How does a binder grip a surface rich in serine, threonine, glutamine and asparagine, whose side chains already hydrogen-bond comfortably with water? This site on a DUF1524 domain-containing protein from Actinomycetota poses that problem, with a largely polar helix lying beside a short strand and a few nonpolar side chains.

The target sequence: MAAHTGYSRAKFSSGWGSIAQGDRTCDLRNYILTRDLTKITRKAYDWCLVATGDLKDPYTGKLIHFVRGVKTSNAVQIDHVVALSNAWGTGAQRISETSRYQLANDPLNLLAVDGPTNSSKSDKDASLFLPRVGYQCKYVARQLAVKKRYKLWVTSPEKSAMLRVLNTCPKQNLP

The starting binder, a 112-residue nanobody: EVQLVESGGGLVQAGGSLRLSCVASGIDLSRYSLAWYRQPPGNERDWVATIFDGIIILADSVKGRFTVSRDNAKNTLYLQMNSLEPEDTATYYCWDEGNKIWGQGTLVTVSS

Modelled complex:
């Protein structure tokens, strides 16, 4: 694990990027909500804004009804599957700033999940946090795909945890 | 053999607009991560914008004023700069992250 000196979220982004959705350009958070939720409704005044939808949470398996609002939006959060702080300690401080901006905004590294579970995950790697058993293989495979794409390494405890998971799913492919 | 050539720079008054072009040869821009950087006189290169896989990321200093687009048929990346300010004065560079290649740059001067 490299030193955490110099880490800040600003090293990775100043906010969400944007992407085309039809003839509009929407922020990436709402793009991921559109990708990961079902039964989507949108705000009448801004089509990019997801108003409601249902999440089958990959981390817990719970069905969560998302409702946009000051007190309700945080029930569903967009997780960096490889947390930015972990990425910094495992090689992101050695890649270009452009690559760090990509890592933070890459849909491969983004997932709509249960807010409380995302808070508990925090910046933990696979040795300290794993989702429900039924998602663990995909979770580890996705983390490895991100780390490979951005030339990041895994720590010894992280590798051990990942191998334990992957031994239960020898046919798991990287996404 | 792989080249990026910027154009469209010039002198413009504050509040004005310019569109910069970056024409690529030897690579297919639709498959690469591309960025705009700028180097103010006497300073280091600063990141301005990135486009990858249809996703656009802008530096805070240019959000709302600059946009990025790509024309795959012409293998060209664009930077549309509106509401220009004197601090936008710089040499603007196109950057191909995958091949680690810079263009030669195009000078933008914004007069007050």
């Amino acid at each position: 694990m490299a030193a955490h000196t110099g880490y800040s979220r600003a090293k990775f982004s100043s906010g969400w990027g944007s992407i085309a959705q039809g003839d509009r350009t929407c922020d990436l958070r709402n793009y991921i909500l559109t990708r990961d939720l079902t039964k989507i409704t949108r705000k009448a005044y801004d089509w990019c804004l997801v108003a409601t939808g249902d999440l089958k949470d990959p981390y817990t398996g719970k069905l969560i009804h998302f409702v946009r609002g000051v007190k309700t939006s945080n029930a569903v959060q967009i997780d960096h599957v490889v947390a930015l702080s972990n990425a910094w300690g495992t090689g992101a401080q050695r890649i270009s700033e452009t690559s760090r901006y990509q890592l933070a905004n890459d849909p491969l590294n983004l997932l709509a999940v249960d807010g409380p579970t995302n808070s508990s995950k925090s910046d933990k790697d696979a040795s300290l946090f794993l989702p429900r058993v039924g998602y663990q293989c995909k979770y580890v495979a996705r983390q490895l795909a991100v780390k490979k794409r951005y030339k990041l390494w895994v720590t010894s405890p992280e590798k051990s945890a990942m191998l334990r998971v992957l031994n239960t799913c020898p046919k798991q492919n990287l996404p | 053999e792989v080249q990026l050539v910027e154009s469209g720079g010039g002198l413009v008054q504050a509040g004005g607009s310019l569109r910069l072009s970056c024409v690529a040869s030897g690579i297919d821009l639709s498959r690469y991560s591309l960025a705009w950087y700028r180097q103010p006189p006497g300073n280091e290169r600063d990141w301005v914008a990135t486009i990858f896989d249809g996703i656009i990321i802008l530096a805070d200093s240019v959000k709302g004023r600059f946009t990025v687009s790509r024309d795959n048929a012409k293998n060209t990346l664009y930077l549309q700069m509106n509401s220009l300010e004197p601090e936008d004065t710089a040499t603007y560079y196109c950057w191909d992250e995958g091949n680690k290649i810079w263009g030669q740059g195009t000078l933008v001067t914004v007069s007050s």

All structures here are computed rather than measured, as is every gain, loss or tie. Each variant is built on the best design so far, called the parent sequence, and compared with it. Substitutions are always in the binder, and numbering is sequential along each chain, with no antibody scheme.

We begin with p.Glu97Asn in CDR3, where the glutamate hydrogen-bonds to target Ser96 and Ser99 and rests against target Thr98. Under this substitution, the interface is predicted to become stronger. The shorter, neutral asparagine keeps the same partners, so contacts alone don't explain the gain. Asn97 enters the parent sequence.

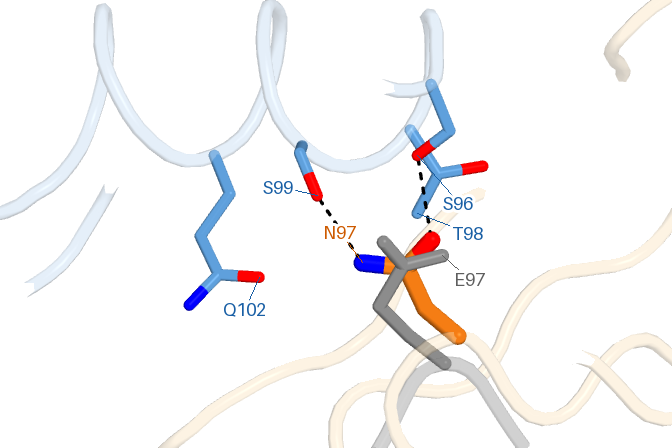
p.Glu97Asn, with the old side chain in gray, the new one in orange, and target Ser96, Thr98, Ser99 and Gln102 in blue. Throughout, dashed lines are the polar contacts of just the one model drawn; only those that persist from model to model count as bonds in the text.

In CDR2, p.Thr50Trp replaces a threonine that sits against target Thr98. Owing to this change, the modelled complex weakens greatly. No reliable binding pose emerges, perhaps because the bulky indole cannot fit so close to the helix.

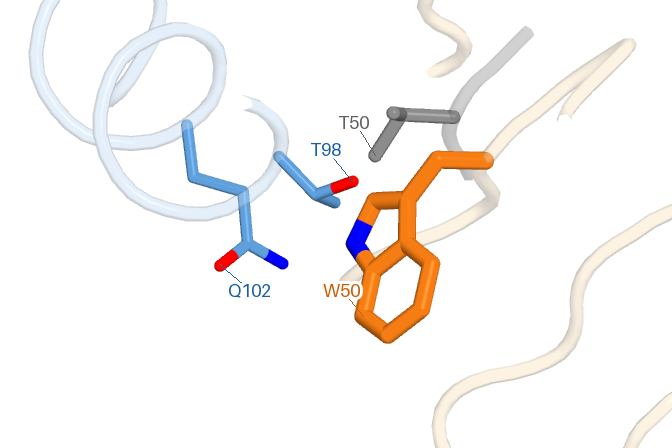
p.Thr50Trp beside target Thr98 and Gln102.

The variant p.Phe52Arg swaps out a CDR2 ring lying across target Gln102, Asn105 and Asp106. In our computations, it is predicted to weaken binding sharply. Arginine keeps only Gln102, and the nanobody shifts, gaining hydrogen bonds to the target backbone at Gly15 and Ala20 but losing those to Thr98 and Gln102. A flexible, charged chain seems a poor replacement for the flat ring.

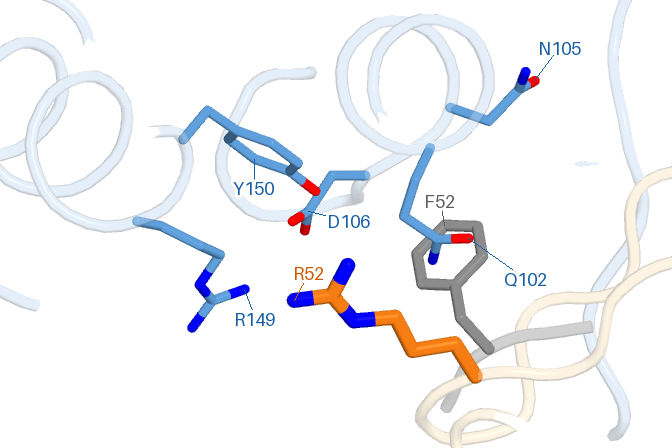
p.Phe52Arg with target Gln102, Asn105, Asp106 and Arg149.

Next comes p.Ser33Arg/p.Thr50Lys/p.Asp53Glu/p.Lys100Leu. In the parent sequence, Ser33 of CDR1 hydrogen-bonds to target Gln102 and Thr50 meets target Thr98, while Asp53 and Lys100 only graze the target. Under these substitutions, the interface is expected to become much weaker. Yet Arg33 bonds to target Ser99 and Gln102, and Lys50 forms a salt bridge with target Glu97. The cost may lie elsewhere: binder Tyr37 loses its packing against target Glu97 and its bond to Thr98, and binder Phe52 leaves target Asp106.

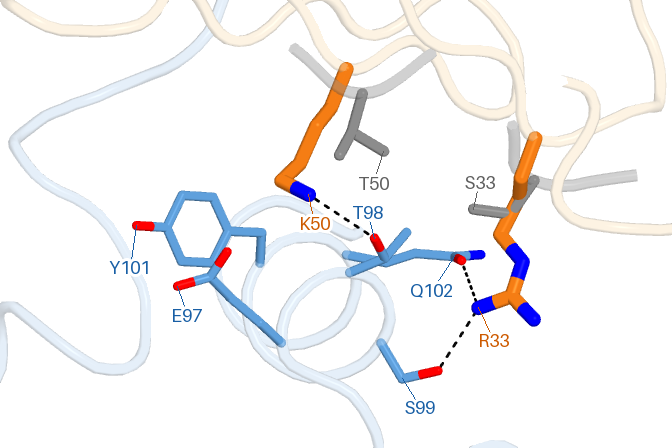
p.Ser33Arg/p.Thr50Lys with target Glu97, Thr98, Ser99, Tyr101 and Gln102.

The pair p.Ser33Arg/p.Phe52Met changes two partners of target Gln102, the hydrogen-bonding serine and the ring. Owing to the pair, the complex weakens severely in the prediction, with no dependable pose. Two long, flexible side chains may fit poorly around the glutamine, though their effects cannot be separated.

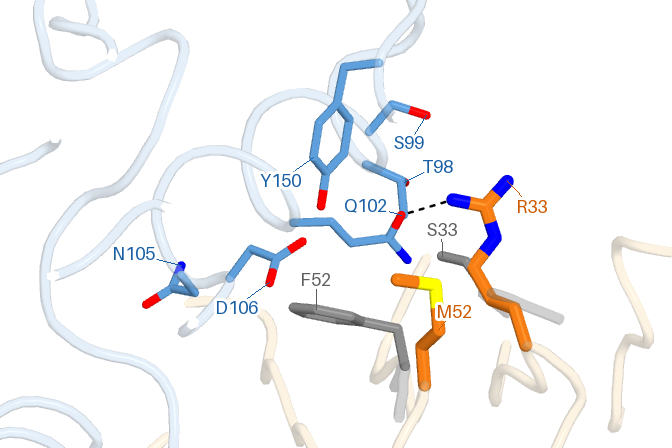
p.Ser33Arg/p.Phe52Met near target Ser99, Gln102, Asn105 and Asp106.

With p.Phe52Asp/p.Asp53Gln/p.Ile57Val/p.Asn97Arg, the ring changes alongside peripheral Asp53, an isoleucine touching target Tyr101 and Asn105, and the asparagine bonded to target Ser96 and Ser99. Our calculations predict far weaker binding. The pose moves, and although Val57 keeps both partners, Asp52 only brushes target Gln102, and Gln53 and Arg97 find no lasting contact. Lost coverage of the helix is a plausible cause.

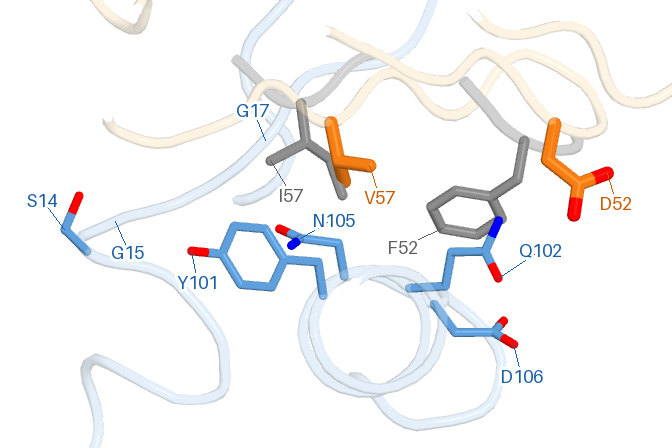
p.Phe52Asp/p.Ile57Val with target Tyr101, Gln102, Asn105 and Asp106.

In p.Phe52Leu/p.Asn97Arg, the substitutions again fall on the ring over target Gln102 and the amide beside target Ser96 and Ser99. Under this pair, the computed interface becomes far weaker. The binder cannot be placed with confidence. Leucine may lack the ring's breadth, or arginine may be too long for the serines.

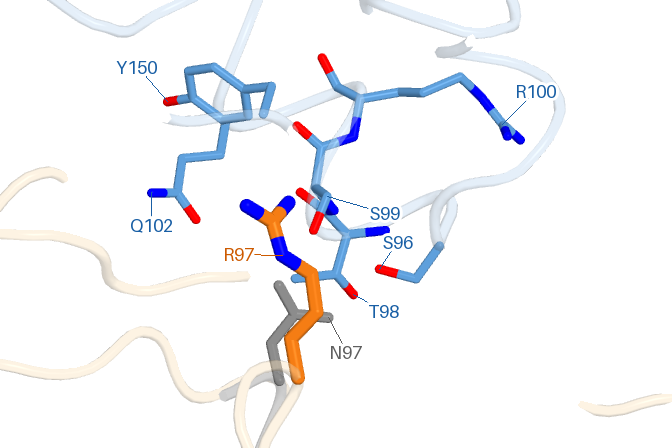
p.Asn97Arg, with the variant laid onto the parent's pose, near target Ser96, Thr98, Ser99 and Arg100.

The variant p.Ser33Asp/p.Ile57Tyr/p.Leu58Ile/p.Asn97Ser alters three residues that together touch the target from Ser96 to Asn105, plus binder Leu58, which has no regular partner. Owing to these changes, the complex is predicted to weaken greatly. Without a trustworthy pose, there are no contacts to show which substitution matters.

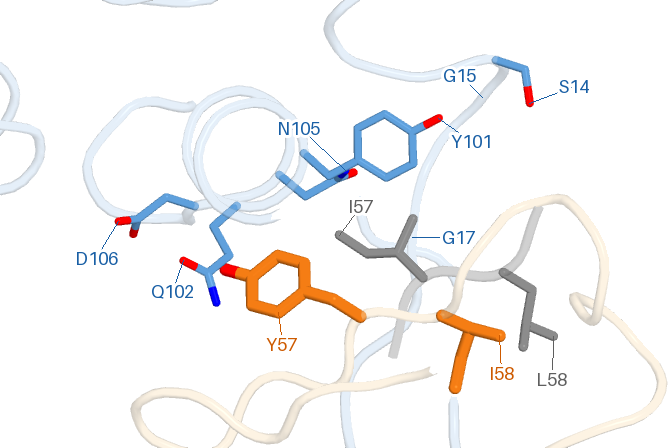
p.Ile57Tyr/p.Leu58Ile near target Ser14, Gly15, Tyr101 and Asn105.

The single substitution p.Ile56Glu concerns a CDR2 residue whose backbone hydrogen-bonds to that of target Ser18. In our computations, it weakens predicted binding drastically. The nanobody shifts, and Glu56 has no stable contact. Glutamate offers the same backbone atoms, so a nonpolar side chain may help hold this segment in position against the target strand.

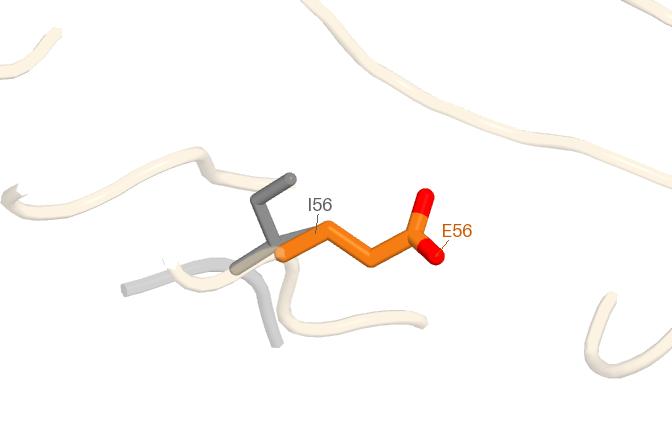
p.Ile56Glu, with the old binder laid onto the new pose and no target residue near enough to draw.

In p.Ser33Gln/p.Phe52Glu/p.Ile55Met/p.Ile56Lys, two partners of target Gln102 change together with the strand-pairing Ile56 and with Ile55, which tucks against target Ile19, Leu28 and Pro107. Under these substitutions, the modelled interface becomes far weaker. No convincing pose is found. Charges at the formerly nonpolar positions 52 and 56 are reasonable suspects, though neither is isolated here.

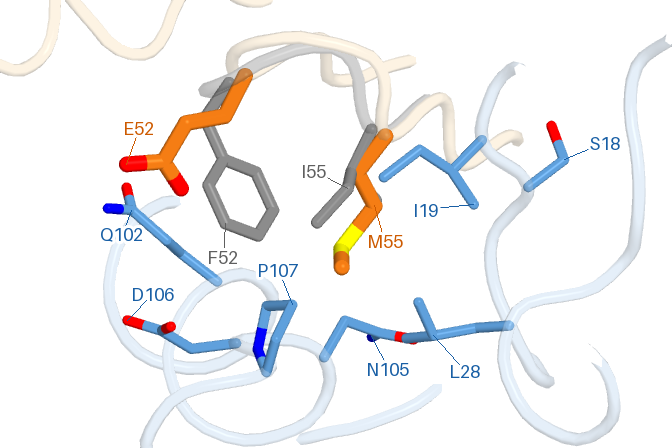
p.Phe52Glu/p.Ile55Met, with the variant laid onto the parent's pose, near target Ile19, Leu28, Gln102 and Pro107.

The variant p.Ile57Thr replaces the isoleucine nestled against target Tyr101 and Asn105. Owing to this change, the complex is expected to weaken. Threonine reaches only Asn105, and binder Phe52 loses its own contact with that residue. Both side chains are beta-branched, and the similarly small valine kept both partners earlier, which points to threonine's polarity as the likely problem.

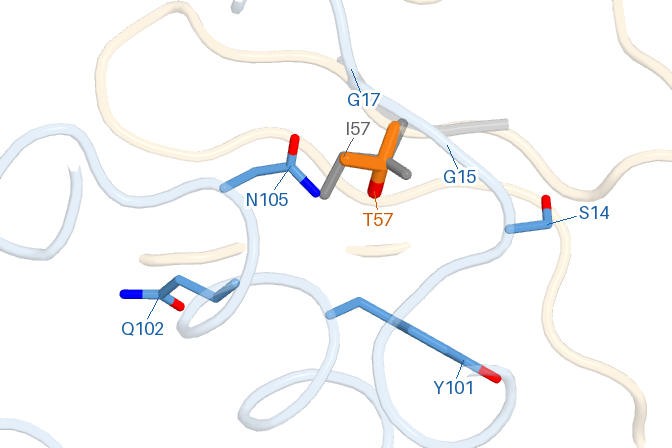
p.Ile57Thr with target Tyr101, Gln102 and Asn105.

With p.Ile55Val, the side chain facing target Ile19, Leu28 and Pro107 becomes one carbon shorter. Our calculations predict essentially unchanged binding. Valine meets the same residues, suggesting that this nonpolar patch does not need the extra carbon. The parent sequence keeps Ile55.

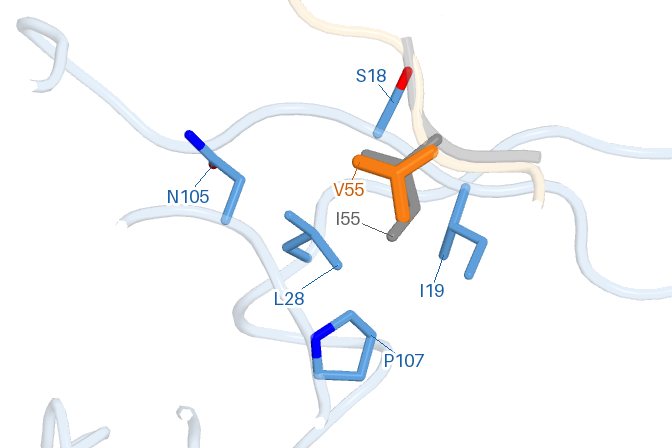
p.Ile55Val with target Ile19, Leu28 and Pro107.

The pair p.Ser33Thr/p.Thr50Ser adds a methyl group to the serine bonded to target Gln102 and removes one from the threonine against target Thr98. Under this exchange, the interface is predicted to become stronger. Thr33 keeps the hydrogen bond and now also presses against Gln102, while Ser50 only skims Thr98. The added packing may account for the gain, but neither substitution is tested alone. Both enter the parent sequence.

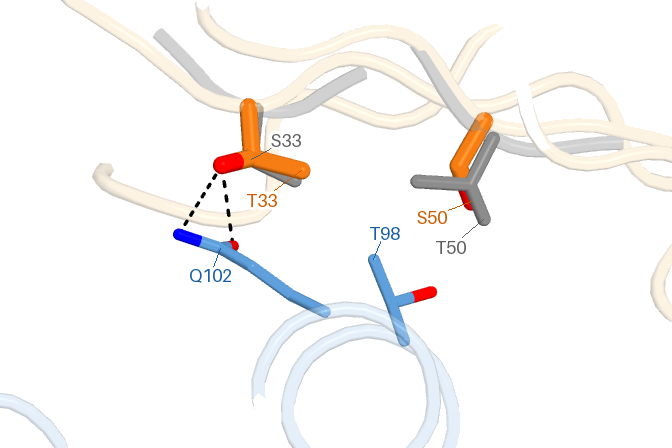
p.Ser33Thr/p.Thr50Ser beside target Thr98 and Gln102.

The variant p.Ser50Thr/p.Gly54Leu/p.Ile56Leu/p.Ile57Asn stays within CDR2. Ser50 lightly touches target Thr98, Gly54 grazes the target strand, Ile56 pairs with target Ser18, and Ile57 lies against target Tyr101 and Asn105. Owing to these changes, the computed complex weakens greatly. Leu54 gains packing against target Ile19 and a backbone bond to Ala20, and Leu56 preserves the pairing, but Asn57 leaves the helix for target Gly17. Given the threonine result, a polar residue at position 57 is the likeliest cause.

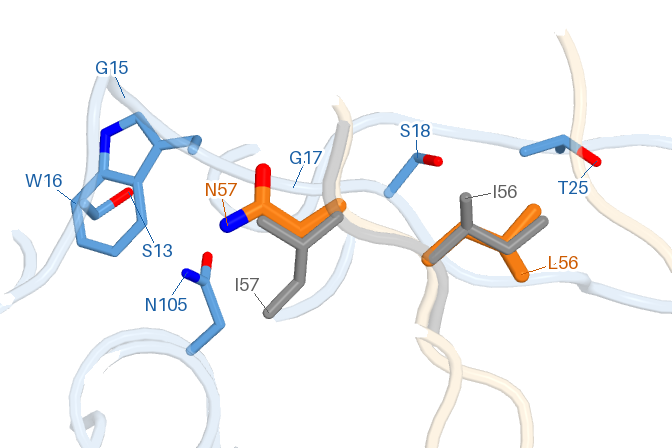
p.Ile56Leu/p.Ile57Asn near target Gly17, Ser18, Thr25 and Asn105.

Next is p.Gly54Leu/p.Ile55Val/p.Ile56Phe/p.Gly98Asn. It changes the glycine beside the target strand, the isoleucine on the nonpolar patch, the isoleucine paired with target Ser18, and a CDR3 glycine with no regular partner. In our computations, it is predicted to strengthen binding. Leu54 lies against target Ile19 and Ala20 and bonds to the Ala20 backbone. Phe56 keeps the Ser18 bond and adds packing against target Ala20 and Thr25. Val55 holds the same patch, and Asn98 makes no lasting contact. Broader coverage of the strand probably helps, although no single substitution can take the credit. All four are carried forward.

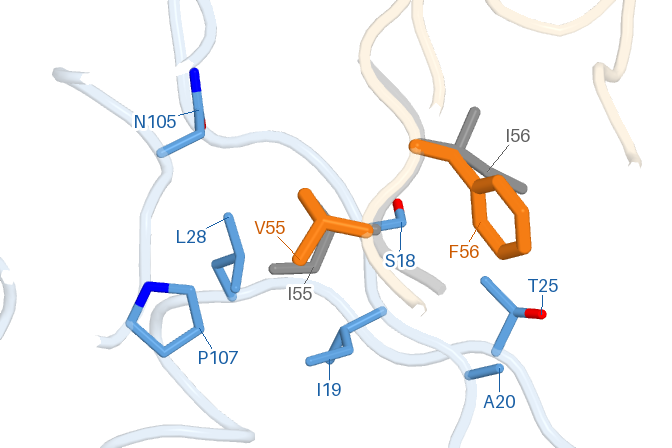
p.Ile55Val/p.Ile56Phe with target Ser18, Ile19, Ala20, Thr25 and Leu28.

In p.Thr33Ala/p.Ser50Ala/p.Phe52Leu/p.Trp95Leu, the old Thr33 and Phe52 both meet target Gln102, while Trp95 of CDR3 rests on target Thr98 and Ser50 brushes it. Under these substitutions, the interface is expected to become much weaker. Ala33, Ala50 and Leu95 hardly reach the helix, and Leu52 retains only target Gln102, which binder Ile57 now also touches. Together, the smaller side chains probably leave too much of the helix uncovered.

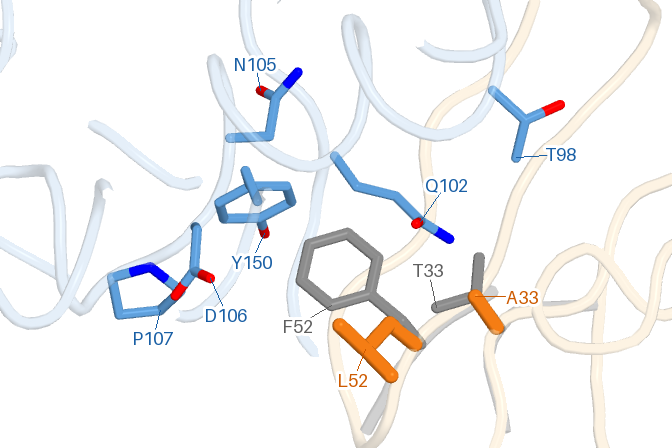
p.Thr33Ala/p.Phe52Leu with target Thr98, Gln102, Asn105 and Asp106.

The best design overall carries p.Ser33Thr/p.Thr50Ser/p.Gly54Leu/p.Ile55Val/p.Ile56Phe/p.Glu97Asn/p.Gly98Asn. It is predicted to bind far better than the starting nanobody, and its interface is modelled with confidence.

Its sequence: EVQLVESGGGLVQAGGSLRLSCVASGIDLSRYTLAWYRQPPGNERDWVASIFDLVFILADSVKGRFTVSRDNAKNTLYLQMNSLEPEDTATYYCWDNNNKIWGQGTLVTVSS

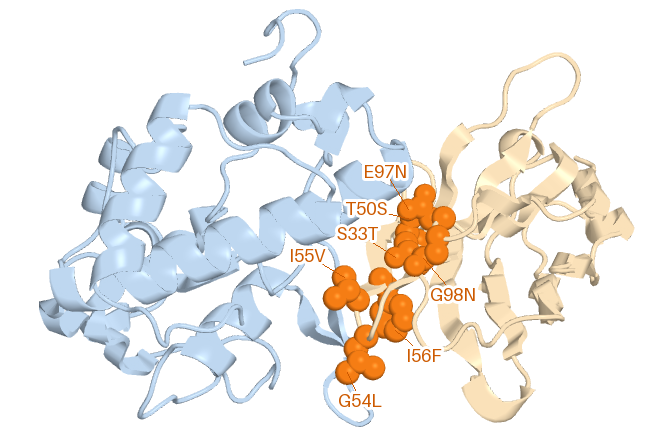
The final complex, with the target in pale blue, the binder in pale orange, and side chains that differ from the start as orange spheres.

Along the target helix, the predictions favor nonpolar cover bordered by compact, neutral hydrogen-bonding groups. Binder Phe52 spans target Gln102, Asn105 and Asp106, and every variant replacing it fares far worse, though only arginine is tried alone. Position 57 suits isoleucine, against target Tyr101 and Asn105. Threonine at 33 serves target Gln102, and asparagine at 97 serves target Ser96 and Ser99. Binder Tyr37, Trp47 and Trp95 add aromatic contacts with the helix, and Asp60 bonds to target Ser14 nearby.

Along the target strand, the predictions favor backbone pairing supported by nonpolar side chains: leucine at 54, valine or isoleucine at 55, and phenylalanine at 56. They argue against bulk at position 50, charge at 52 or 56, a polar residue at 57 and, less certainly, long charged chains at 33 or 97.